The target is N-acyl-L-amino acid amidohydrolase from Streptococcus. Its site combines one face of a helix with neighbouring strands and loops, and is approached here by an 86-residue minibinder.

Target sequence: MDLFEYGKKIYDLLHQTPELSSQEVQTREIISRIVNNIGGYEIIYEGKEGLVYSNVLEENKHYDLGFRAELDALCLSNGNVFHGCGHDLHMSSLLQFMAYLSKRKTSKRILFIYQSSEEIGNGGSTLVNILKRKNILIDKMFGLHNAPEIPVESIAIKSGETLTNNITNKLRISFYEKDRNSDNIQEFLSVWDILYAKIVAFNNNNKNINMSIGEFTVDSQIGSQATNLTFSLSLRSNLKDIFELEMLFKQFSNELNRVNIVKSMEVQNLNYHWRIQNSHSLYQKLKNNSMFLTLEIPDSFTSDDFCYYDQISNDVCYFFLGSYLKFKTSRTHTSDYKPNLKFINSSLKLYKYILEEC

Starting binder: MPRYFLFHFKDGKLTGKEISEKEFREKAKELWKFAKKNGISNLKLSFDSKLDTSVLVLKYKGESTYLVVSKGKKKAEAFIKKKYLR

The target helix presents hydrophobic I185, F188, L189, W192, Y196, I199 and V200, with acidic D193 among them, while M211, I213, F216 and V218 lie in strands. All mutations are in the binder, and each variant is compared with the baseline, the best design so far. Structures and outcomes alike are predicted rather than measured, and real binding may differ.

The first variant changes K to Y at position 44, D to I at 52 and V to Y at 69, and ranks lower than the start. Binder V69, in strand 5, originally rests against target W192 and Y196, loop residue D52 hydrogen-bonds to Y196 through its backbone, and K44 only grazes the target. The variant has no reliable placement, perhaps because tyrosine is too large for the space valine fills.

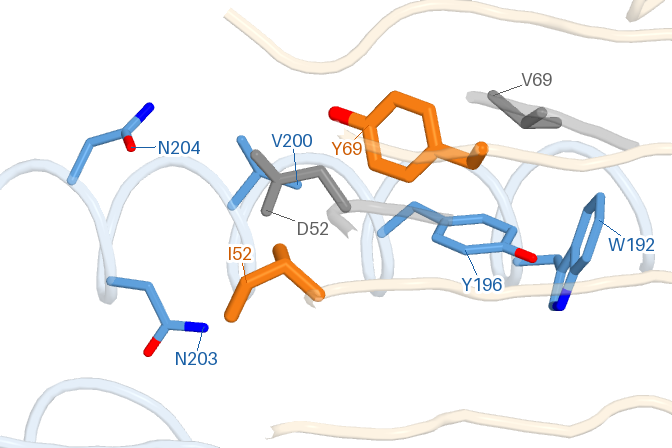
V to Y at 69 and D to I at 52 near target W192, Y196 and V200, with old side chains gray, new ones orange and target residues blue. In every panel, a dashed line is a polar contact in that particular model; some don't hold up in repeat predictions, and the text doesn't count them.

Mutating L to M at position 43 and L to Y at 45 also scores below the baseline. Both sit in strand 3, where L43 hardly reaches the target but L45 lies against target W192 and F216. The new contacts are uncertain; a bulky ring with a hydroxyl may fit poorly among these aromatics.

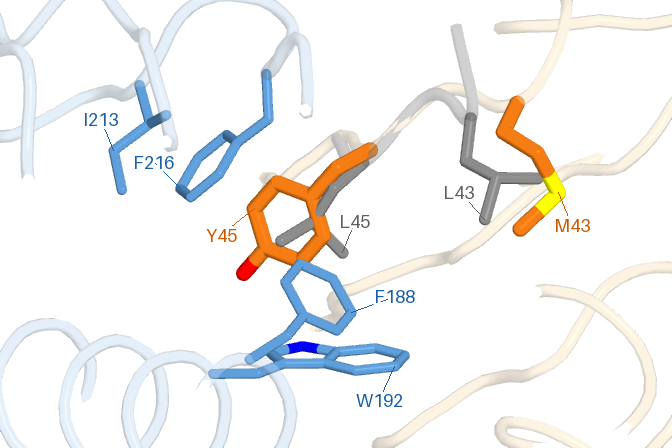
L to Y at 45 and L to M at 43, overlaid on the baseline pose beside target F188, W192 and F216.

With K to E at position 36, F to L at 47 and S to M at 70, the design is inferior by the score. Binder K36 and S70 are marginal contacts, whereas F47 in strand 3 covers target Y196, I199 and V200. Leucine offers less hydrophobic surface, which could explain why no clear binding mode emerges.

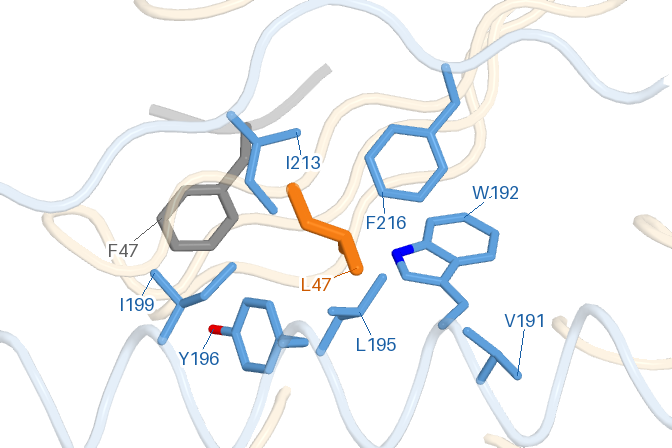
F to L at 47, overlaid on the baseline pose near target W192, Y196 and I199.

A variant with S to H at position 54 and V to L at 69 is predicted to bind more weakly. In the baseline, S54 in strand 4 hydrogen-bonds to target W192, and both residues touch W192 and Y196. The larger replacements may crowd these rings, though their arrangement is unresolved.

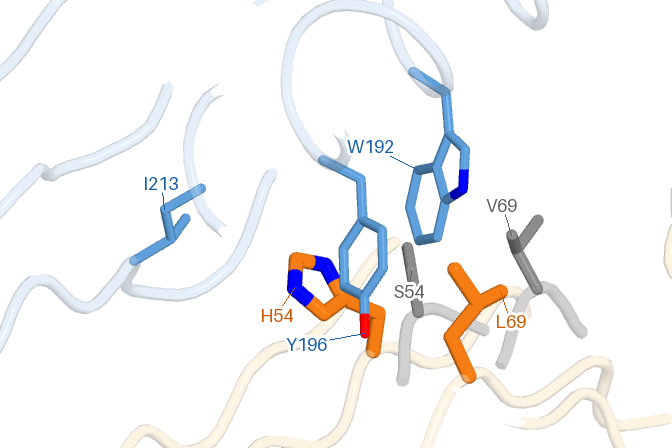
S to H at 54 and V to L at 69 beside target W192 and Y196.

Changing K to Q at position 36, L to Y at 45 and T to W at 53 ranks lower. Of the original residues, only L45 makes substantial contact, and the variant cannot be placed with confidence. Tyrosine at 45 is again a suspect, but is not tested alone.

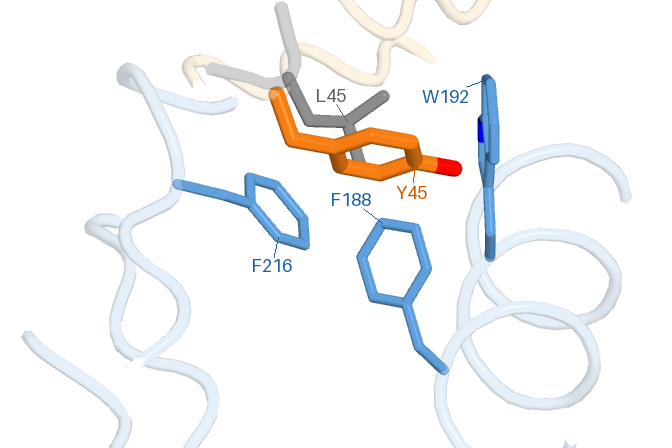
L to Y at 45, overlaid on the baseline pose with target F188, W192 and F216.

The combination of E to K at position 21, D to P at 52 and V to I at 69 scores far above the baseline. In helix 1, E21 has no steady partner, but K21 forms a salt bridge with target D193. P52 keeps the backbone hydrogen bond to Y196 and the contact with V200, and now also packs against Y196. I69 meets W192 and Y196 as valine does, adding a carbon while keeping the branch near the backbone that leucine lacks.

Elsewhere, binder Y4 and R25 gain hydrogen bonds to target D193 and Q186 respectively, and F47 reaches F216. Complementary charge, a stiffer loop and fuller packing may all contribute, but their effects cannot be separated. All three mutations enter the baseline.

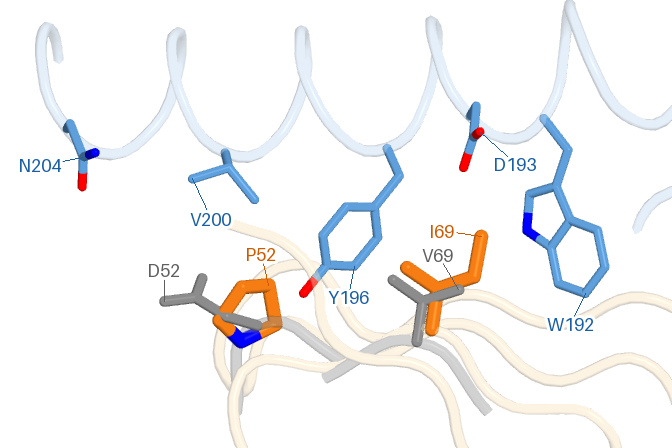
D to P at 52 and V to I at 69 near target W192, Y196 and V200.

Exchanging K to R at both positions 21 and 50 ranks far lower than this new baseline. Binder K21 pairs with target D193, while loop residue K50 only brushes N210. Arginine preserves the charge, yet the predicted complex becomes unreliable; the contacts do not explain so large a drop.

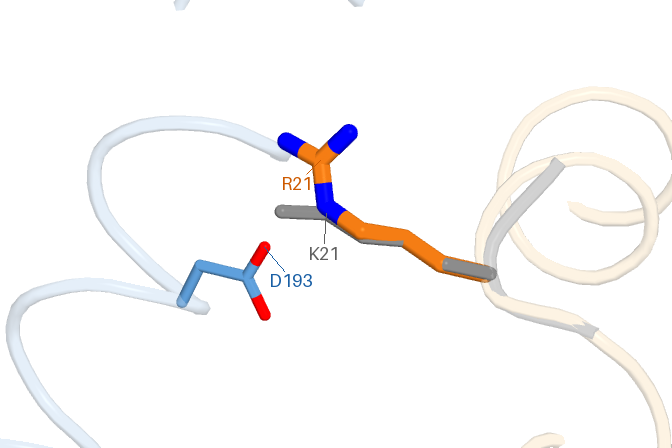
K to R at 21, overlaid on the baseline pose beside target D193.

Much weaker binding is predicted for F to L at position 24, F to W at 47 and S to F at 70. Baseline F24, in helix 1, leans on target W192, and F47 nestles between the target helix and strand residues I213 and F216. No dependable pose remains. Leucine may leave a gap and tryptophan may overfill its space, although new bulk at peripheral position 70 could also matter.

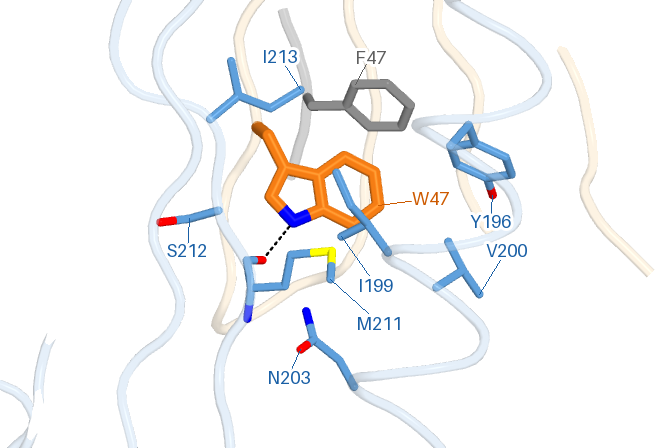
F to W at 47 among target Y196, I199, V200 and I213.

The variant with R to E at position 25, W to L at 32 and F to I at 34, all in helix 1, is far inferior by the score. R25 normally hydrogen-bonds to target Q186 and lies along L189, W32 spans I185 and V218, and F34 has no lasting target contact. The new interface is undefined, plausibly because a broad ring is lost and a negative charge is introduced near D193.

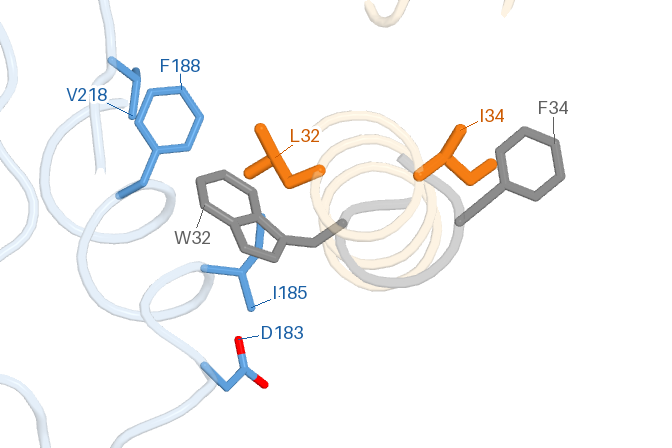
W to L at 32 and F to I at 34, shown with target I185, F188 and V218.

Mutating P to W at position 2 and L to V at 56 scores far below the baseline. Loop residue P2 touches target Y196, and L56 in strand 4 reaches F188 and W192. With the variant's placement in doubt, excess bulk at 2 and insufficient reach at 56 are both possible causes.

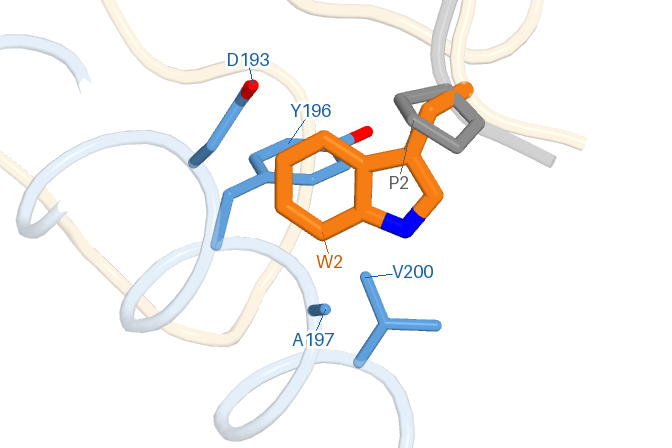
P to W at 2, overlaid on the baseline pose near target D193, Y196 and V200.

With K to Y at position 29 and S to V at 49, the design ranks higher. Y29 in helix 1 contacts target I185, as lysine does. In the loop, S49 touches M211 and hydrogen-bonds to N203 and the M211 backbone; valine gives up those bonds to pack against I199, N203, M211 and I213. This largely hydrophobic patch may suit a nonpolar side chain better, though neither mutation is isolated. Binder W32 also gains contact with target S220, and L43 forms a backbone-to-backbone hydrogen bond with V218. Both mutations are carried forward.

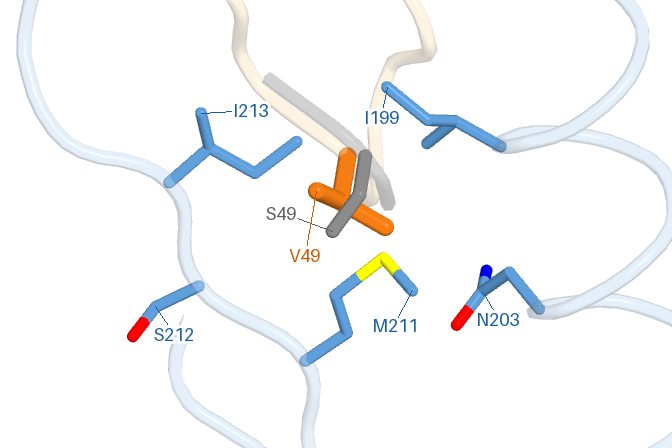
S to V at 49 among target I199, N203, M211 and I213.

Against the updated baseline, R to K at position 25, N to K at 42 and L to Y at 45 together rank far lower. Binder N42 is peripheral, but R25 bonds to target Q186, and L45 sits among F188, W192 and F216 while pairing with the F216 backbone. The variant finds no convincing pose. Tyrosine might disturb that pairing, and lysine might miss Q186.

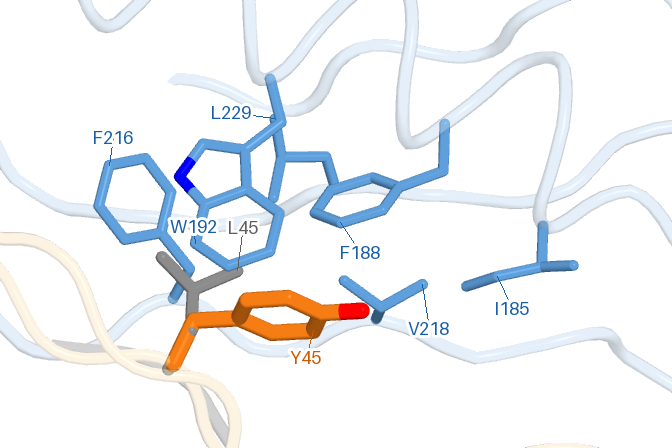
L to Y at 45 beside target F188, W192, F216 and V218.

Changing F to D at position 47 and L to K at 56 is expected to weaken binding greatly. F47 covers target Y196, I199 and I213, and L56 abuts W192. Burying charges against such residues costs hydration, a likely reason that no well-defined complex is predicted.

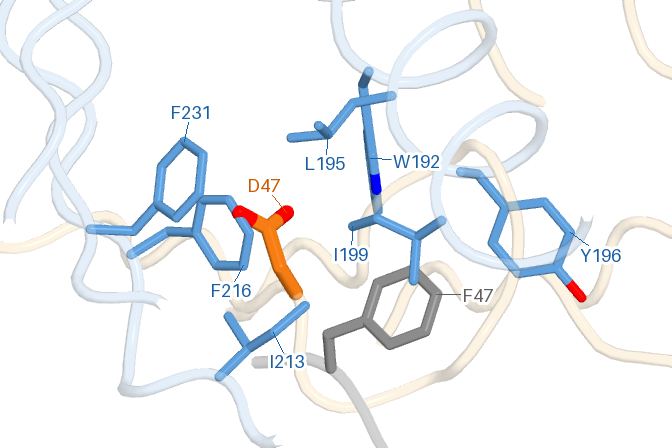
F to D at 47, overlaid on the baseline pose among target Y196, I199 and I213.

A variant carrying W to L at position 32, L to I at 45 and S to P at 54 scores far below the baseline. The original residues engage target I185, V218 and S220 from position 32, the aromatic cluster from 45, and W192 from 54. Their replacements' contacts cannot be trusted, but proline lacks serine's hydroxyl and often distorts strands, while the other changes may loosen packing.

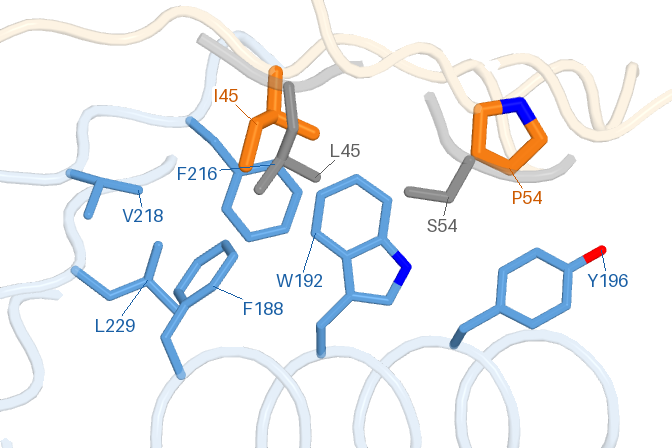
L to I at 45 and S to P at 54 near target F188, W192 and F216.

The set of L to Y at position 43, L to Q at 45 and F to V at 47 is far inferior by the score. In the baseline, this stretch of strand 3 pairs with the backbone of target V218 and F216 and lays L45 and F47 against the target helix. Polar glutamine and small valine probably cover that surface poorly, and the binder's position becomes uncertain.

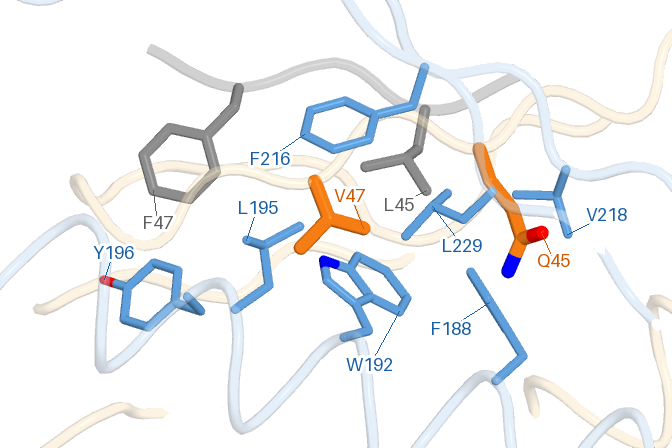
F to V at 47 and L to Q at 45, overlaid on the baseline pose with target F188, W192, Y196 and F216.

The best design overall carries K21, Y29, V49, P52 and I69. It ranks far higher than the start, and its interface is predicted with confidence.

Final binder: MPRYFLFHFKDGKLTGKEISKKEFREKAYELWKFAKKNGISNLKLSFDVKLPTSVLVLKYKGESTYLVISKGKKKAEAFIKKKYLR

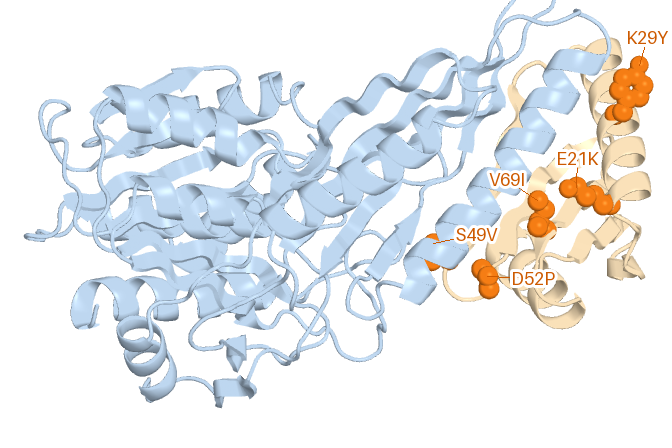
The final complex, with the target pale blue, the binder pale orange and side chains that differ from the start as orange spheres.

The predictions favor a closely fitted hydrophobic surface around target W192 and Y196, built from binder F24, L45, F47, L56 and I69, with prolines at 2 and 52 and a small hydrogen-bonding serine at 54. Around it, they favor valine at 49 against target I199, M211 and I213, a broad aromatic at 32 across I185 and V218, and backbone pairing from 43 and 45 to the target strand. Binder K21 and Y4 complement target D193, and R25 serves Q186. Because the mutations come in groups, the cautions are inferences: avoid charged or polar replacements in the hydrophobic core, tyrosine at 45 or 69, resizing F47, shrinking W32, and bulk or proline at 54.